# Fitting a minibinder to a helical surface

How do you persuade a protein surface to trade water for a partner? On this mostly helical site, aliphatic and aromatic side chains lay among polar and charged ones, and a binder had to accommodate them all. The target was a PE domain-containing protein from Hoyosella, and the binder was 66 residues long. Every structure and outcome here was predicted by a model, with no experimental test.

The target sequence: MTTPTEQIHLLNALSGGLASGELKLSSEAIGQAIACCDAYINAMARLRRTFVNTDENHGFGNLPSGQAIGRHFADKRLEMATVLGEYIEVAERIKETFVAARQRYAETHSAHVAALGSG

The starting binder: MSKKKKKKKSKKVKKSFKKLLDDFIDFWKDSKKHIKGILDFLEGDEDLDEMKKDAKEVLKILDKND

Co-folded model of the target and the binder:
Amino acid sequence: MTTPTEQIHLLNALSGGLASGELKLSSEAIGQAIACCDAYINAMARLRRTFVNTDENHGFGNLPSGQAIGRHFADKRLEMATVLGEYIEVAERIKETFVAARQRYAETHSAHVAALGSG
Amino acid sequence: MSKKKKKKKSKKVKKSFKKLLDDFIDFWKDSKKHIKGILDFLEGDEDLDEMKKDAKEVLKILDKND
Repeated sequence: MTTPTEQIHLLNALSGGLASGELKLSSEAIGQAIACCDAYINAMARLRRTFVNTDENHGFGNLPSGQAIGRHFADKRLEMATVLGEYIEVAERIKETFVAARQRYAETHSAHVAALGSG
Repeated sequence: MSKKKKKKKSKKVKKSFKKLLDDFIDFWKDSKKHIKGILDFLEGDEDLDEMKKDAKEVLKILDKND
């Protein structure tokens, strides 16, 4: 099972290998990038859910001063959850772009093999 | 001619993939800075220990390659 940390290492290695020409682009390499996006999204979604699901009272009591403090923490946690959601949305769009790149690579690779066979 | 067009398209796909990969790596690093900021906010409050644990777990996941 590939952890998100292992996946950022893999992404860096893929980028370096493509730039040097030592690594040939492959459907598997693109698939690994997609898996990294999924690991990122899952980790961020777990953290976001923690901020959303926390009890609003937070042990500050029912007095007006305690309720005001509790509301402040709930507002900050909601703000953090919103920012995490925005990061997740960006990662999902990046994943969709990797998926599309994999599709285009597969089409190009398949047609290239067919052209070689005809010639 | 078809072969050359296919190679040209494949080369364009490879360049687009590399740029997207580099952009994602930069995005990952920016996310790590944001998670560290969340952890700093949480460290000021003992009642948020479960949130601290989850934020530290995410940061550990994001932070290994630095």

The model could not place this starting binder reliably on the target.

## I to L at position 25

Exchanging isoleucine for its isomer left predicted binding essentially unchanged. On the binder's first helix, L25 rested against target I8 and N12, but there was no dependable earlier pose to compare. The start remained the best design so far.

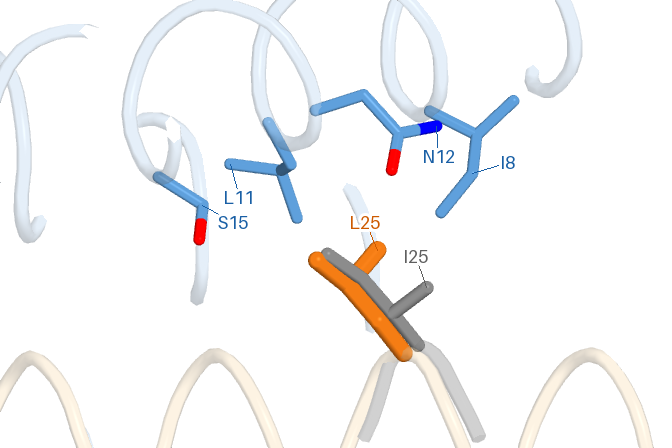
I to L at position 25 near target I8, L11, N12 and S15, with the old side chain gray, the new orange and target residues blue. Only one of the repeated predictions is pictured each time, with dashes for its possible hydrogen bonds; the description keeps to bonds found in a majority of the models.

## K to L at position 3, F to T at 17, L to I at 21, E to Y at 57

These four replacements made no real difference to the prediction and were dropped. Three lay in the first helix and one in the second, but the pose stayed uncertain, leaving no contacts to interpret.

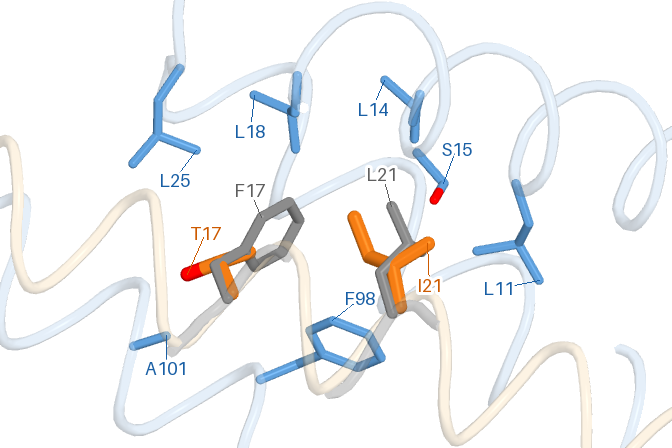
L to I at position 21 and F to T at 17, near target L14, L18 and F98.

## W to L at position 28, L to Y at 48

This pair came out ahead in the prediction and was kept. In the first helix, binder L28 met target I8 and Y40, while binder Y48, in the loop, found no lasting partner. Removing the bulky tryptophan may have let the helix settle, though neither replacement was tried alone.

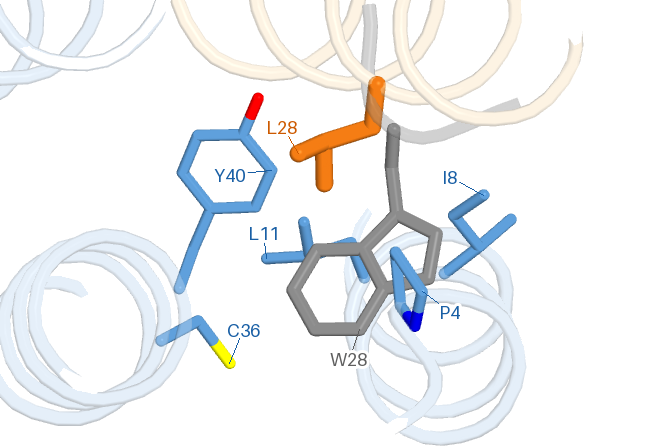
W to L at position 28, near target I8, L11 and Y40.

## K to F at position 14, S to F at 31

Two new phenylalanines sharply reduced predicted binding and were discarded. Binder K14 had hydrogen-bonded to the backbone of target L18, and binder S31 to target Y40 while touching target Y87. Afterwards no reliable pose remained. Perhaps a ring could not fit where the small serine had sat.

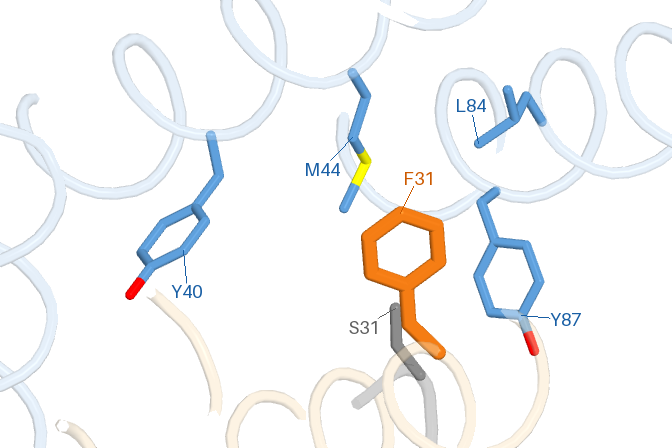
S to F at position 31, near target Y40, M44 and Y87.

## I to Y at position 61

With tyrosine here in the second helix, predicted binding was about the same, so isoleucine stayed. Binder I61 had lacked a steady partner. The tyrosine reached target P4, Q7, A39 and Y40 and hydrogen-bonded to the backbone of target C36 and Y40. Those extra contacts brought no evident advantage.

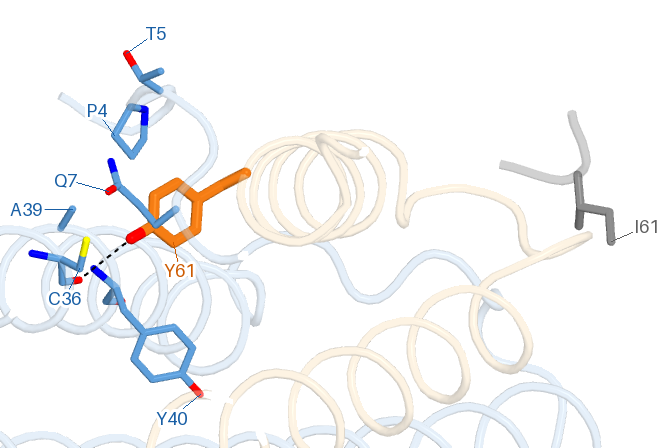
I to Y at position 61, with the old binder overlaid on the new pose, near target P4, C36 and Y40.

## F to W at position 27

Enlarging this ring made the design less likely to bind, by the model, and phenylalanine was retained. Binder F27 had nestled among target Y40, Y87, V90, A91 and I94. With tryptophan the placement became uncertain, suggesting that the pocket had little room to spare.

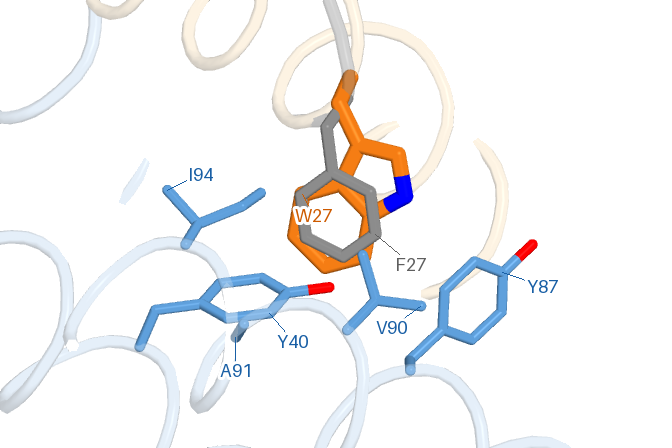
F to W at position 27, among target Y40, Y87 and I94.

## V to L at position 13

Leucine improved predicted binding and was carried forward. Binder V13 had touched target L25 and Y105, and the longer side chain kept both while reaching target R104. One extra carbon probably let the first helix cover more surface.

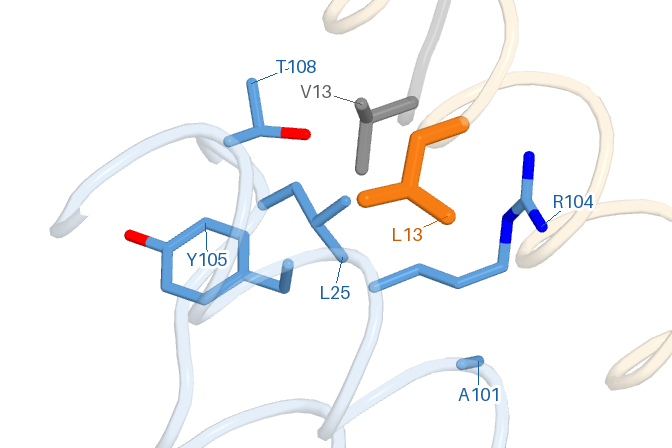
V to L at position 13, near target L25, R104 and Y105.

## D to L at position 22, F to A at 27, I to V at 35, E to D at 50

This design fell far behind in the prediction and was set aside. Binder D22 had hydrogen-bonded to target S15, binder I35 had touched target M44, and binder E50 had grazed target T50. Now the model found no dependable pose. Emptying the pocket around binder F27 plausibly contributed, although the four effects could not be separated.

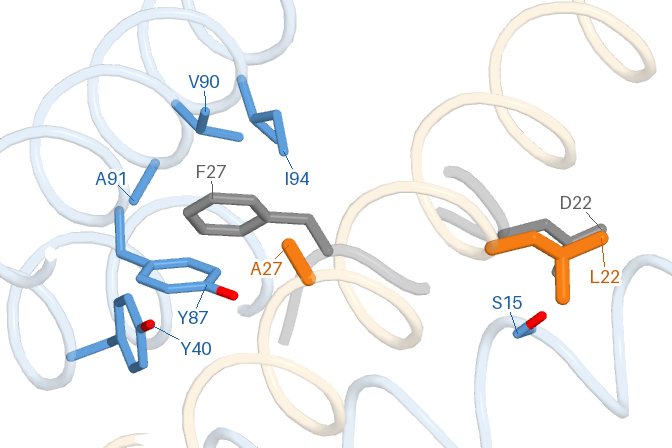
F to A at position 27 and D to L at 22, near target S15, Y40 and Y87.

## H to Y at position 34

Tyrosine came out ahead in the prediction and joined the best design so far. Binder H34 had leaned only on target Y87, whereas the larger ring also covered target V83 and L84, a nonpolar patch that likely suited it. Farther away, binder I61 and L62 gained backbone hydrogen bonds with target E6 and Q7.

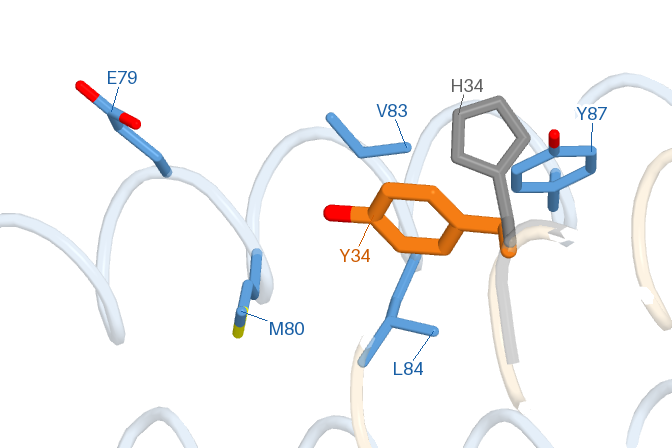
H to Y at position 34, near target V83, L84 and Y87.

## M to T at position 51

Predicted binding improved with threonine, which was kept. In the second helix, binder M51 had contacted target T50, F51 and R77. Threonine stayed against target F51 and hydrogen-bonded to target T50, while binder Y48 took up the contact with target R77. The shorter side chain may have supplied a polar partner and made room for its neighbor.

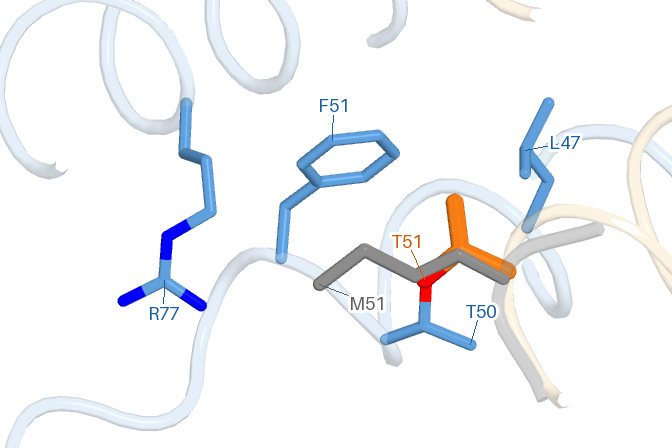
M to T at position 51, near target T50, F51 and R77.

## S to E at position 16

Glutamate left the prediction about level and was not adopted. Binder S16 had made no persistent contact, and the new carboxylate formed a salt bridge with target R104. Such pairs often barely repay the cost of shedding water, which may have been the case here.

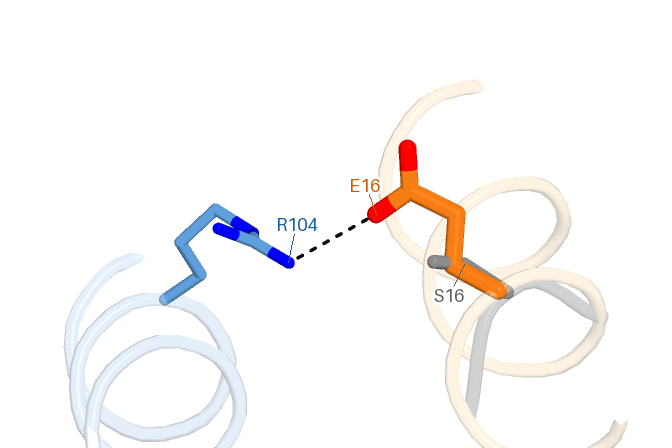
S to E at position 16, beside target R104.

## I to L at position 25, I to R at 38

Together these replacements greatly reduced predicted binding, and both isoleucines stayed. Binder position 25 still touched target L11 and N12. Binder I38 had covered target F51, M80 and L84, but arginine retained only M80, and hydrogen bonds to target S15 and L18 vanished elsewhere. Leucine at 25 had been neutral in the starting binder, so a charge in an oily patch was the likelier cause.

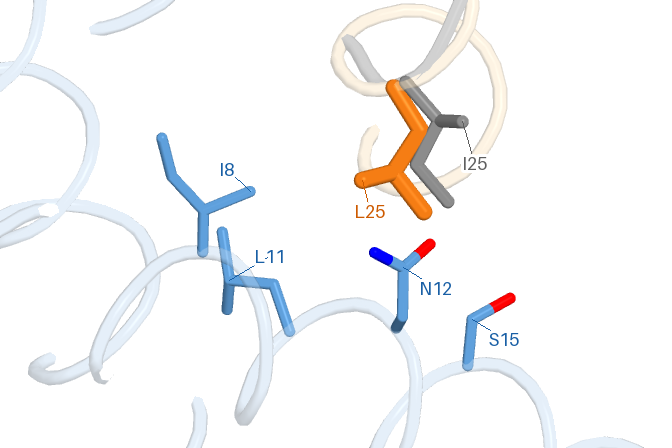
I to L at position 25, near target L11 and N12.

## K to L at position 14

By the model, leucine was about as likely to bind as lysine, which remained. It still touched target L18, but gave up the hydrogen bond to that residue's backbone and the contact with target L25. That bond was apparently dispensable.

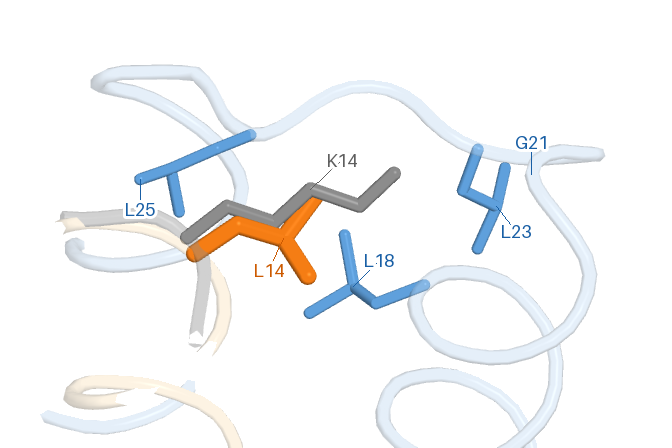
K to L at position 14, near target L18 and L25.

## K to R at position 9, F to Y at 17, Y to H at 34, Y to L at 48

This combination came out behind in the prediction and was dropped. Binder R9 had no steady partner. Binder Y17 hydrogen-bonded to the backbone of target A29 but lost target L14 and A33. Binder H34 no longer reached target L84, and binder L48 let go of target R77. The cost was consistent with the earlier preference for tyrosine at 34, though it may have been shared.

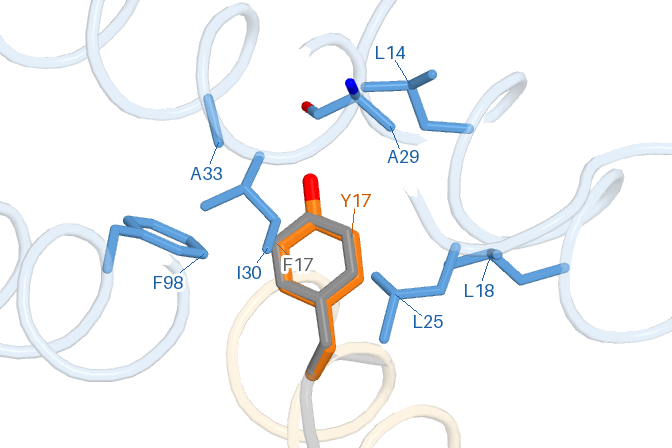
F to Y at position 17, among target L14, A29, A33 and F98.

## A to D at position 55

Aspartate made the design far less likely to bind, by the model, so alanine stayed. Binder A55 had sat against target L47. The aspartate held no contact, the pose shifted, and the hydrogen bond from binder D30 to target Y87 disappeared. Presumably the binder moved to avoid burying a charge against leucine.

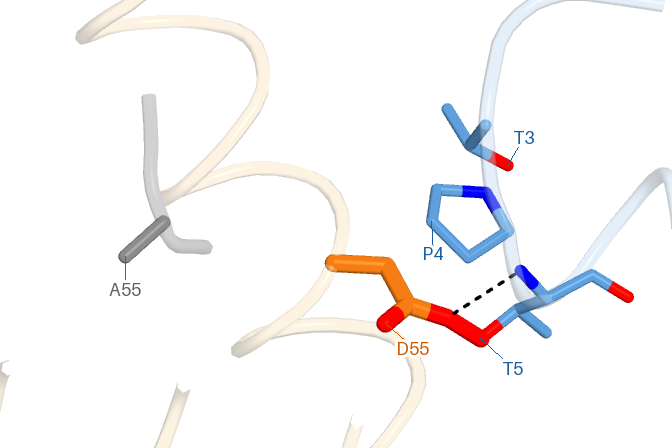
A to D at position 55, with the old binder overlaid on the new pose, and target T3, P4 and T5.

## F to W at position 24, F to G at 27, K to R at 29, I to L at 38

Predicted binding was reduced, and none of the four was kept. Binder W24 traded target L11 and C36 for Y40 and A91, while glycine left the neighboring pocket without the ring of binder F27. Binder R29 only brushed target I8 and N12, and binder L38 lost target L84. Poorer packing was a reasonable explanation, without singling out one replacement.

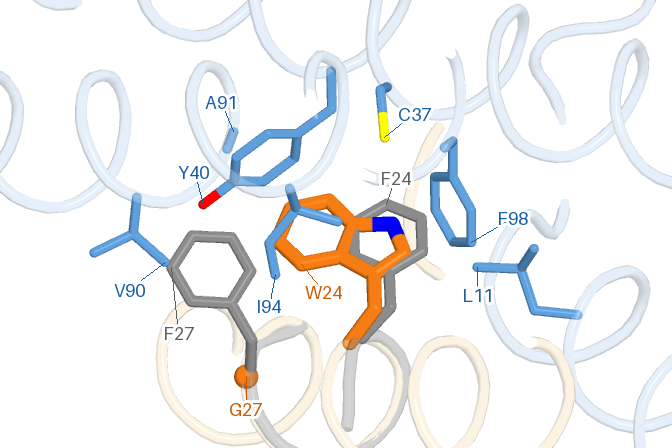
F to W at position 24 and F to G at 27, near target Y40, I94 and F98.

## L to V at position 13, F to L at 24, Y to F at 48, T to M at 51

The prediction put this design far behind, and it went no further. Binder V13 lost target R104, binder L24 lost target C36, and binder position 48 moved from target R77 to F73. Binder M51 gave up the hydrogen bond to target T50. Undoing two earlier gains, at 13 and 51, probably explained part of the fall.

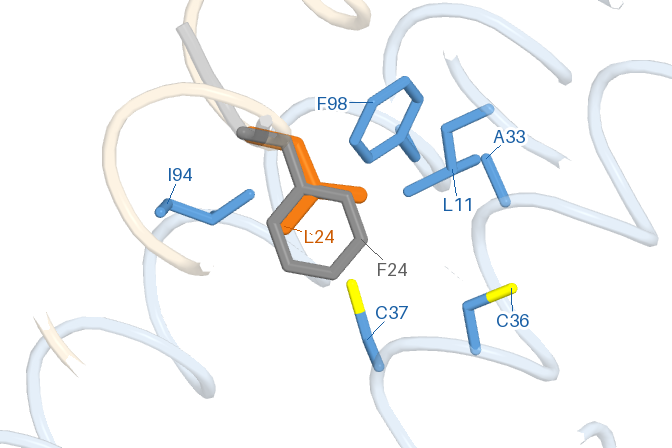
F to L at position 24, among target L11, C36, C37 and F98.

## K to S at position 7, K to I at 18, D to A at 54, D to I at 66

These four replacements improved predicted binding and were all carried forward. Binder position 7 still had no regular partner. Binder I18 exchanged lysine's hydrogen bond to target S15 for packing against target L18, keeping target A19. Binder A54 stayed against target L47 but left target R46. At the binder's tail, the I66 backbone hydrogen-bonded to target H9 and N12, and binder K64 paired its backbone with target H9 and L10. Removing charges beside nonpolar residues and securing the tail may both have helped.

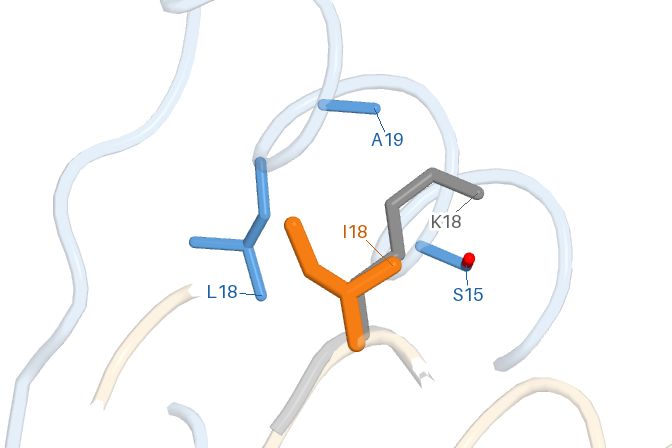
K to I at position 18, near target S15, L18 and A19.

## V to L at position 58, D to W at 63

The two larger side chains reduced predicted binding and were not retained. Binder L58 gained target Y40 but lost target L47, and binder W63 lay against target I8, which aspartate had only skimmed. Binder K64 lost its backbone bonds to target H9 and L10, suggesting that added bulk disturbed the end of the second helix.

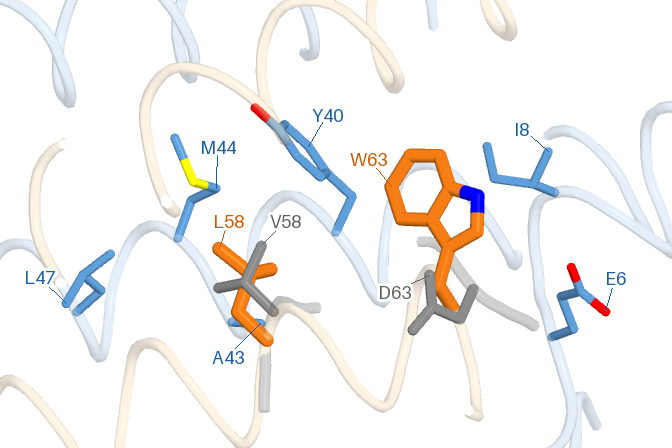
V to L at position 58 and D to W at 63, near target I8, Y40 and L47.

## What the target asked of a binder

The best design overall came from the replacements at 7, 18, 54 and 66, added to binder L13, L28, Y34, Y48 and T51. It finished far ahead of the start in the prediction, with a confidently modelled interface.

Its sequence: MSKKKKSKKSKKLKKSFIKLLDDFIDFLKDSKKYIKGILDFLEGDEDYDETKKAAKEVLKILDKNI

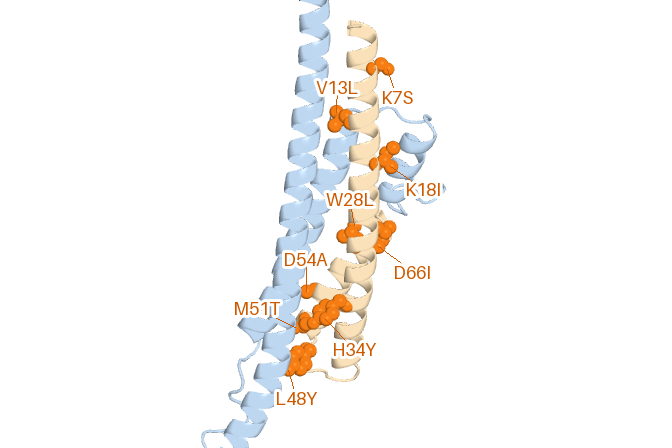
The final complex, with the target pale blue, the binder pale orange and side chains changed from the start as orange spheres.

The predictions favored a long nonpolar face on the binder's first helix. Binder F17, F24 and F27 carried its center, against target residues including L18, Y40, I94 and F98. Leucine at 13 and tyrosine at 34 extended the coverage, with aliphatic side chains at 18, 28 and 38 alongside. Binder D22, D30 and S31 supplied hydrogen bonds to target S15, Y87 and Y40, respectively.

On the second helix, the model favored compact side chains: threonine at 51 to partner target T50, and alanines at 54 and 55 with valine at 58 around target L47. The binder's tail lay backbone to backbone with target H9 to L11.

The changes to avoid, by these predictions, were charge facing nonpolar patches, at binder 55 and probably 38, and extra bulk at 27 and possibly 31 or 58. Designs that removed the ring at 27 also fell behind, though always with other replacements present.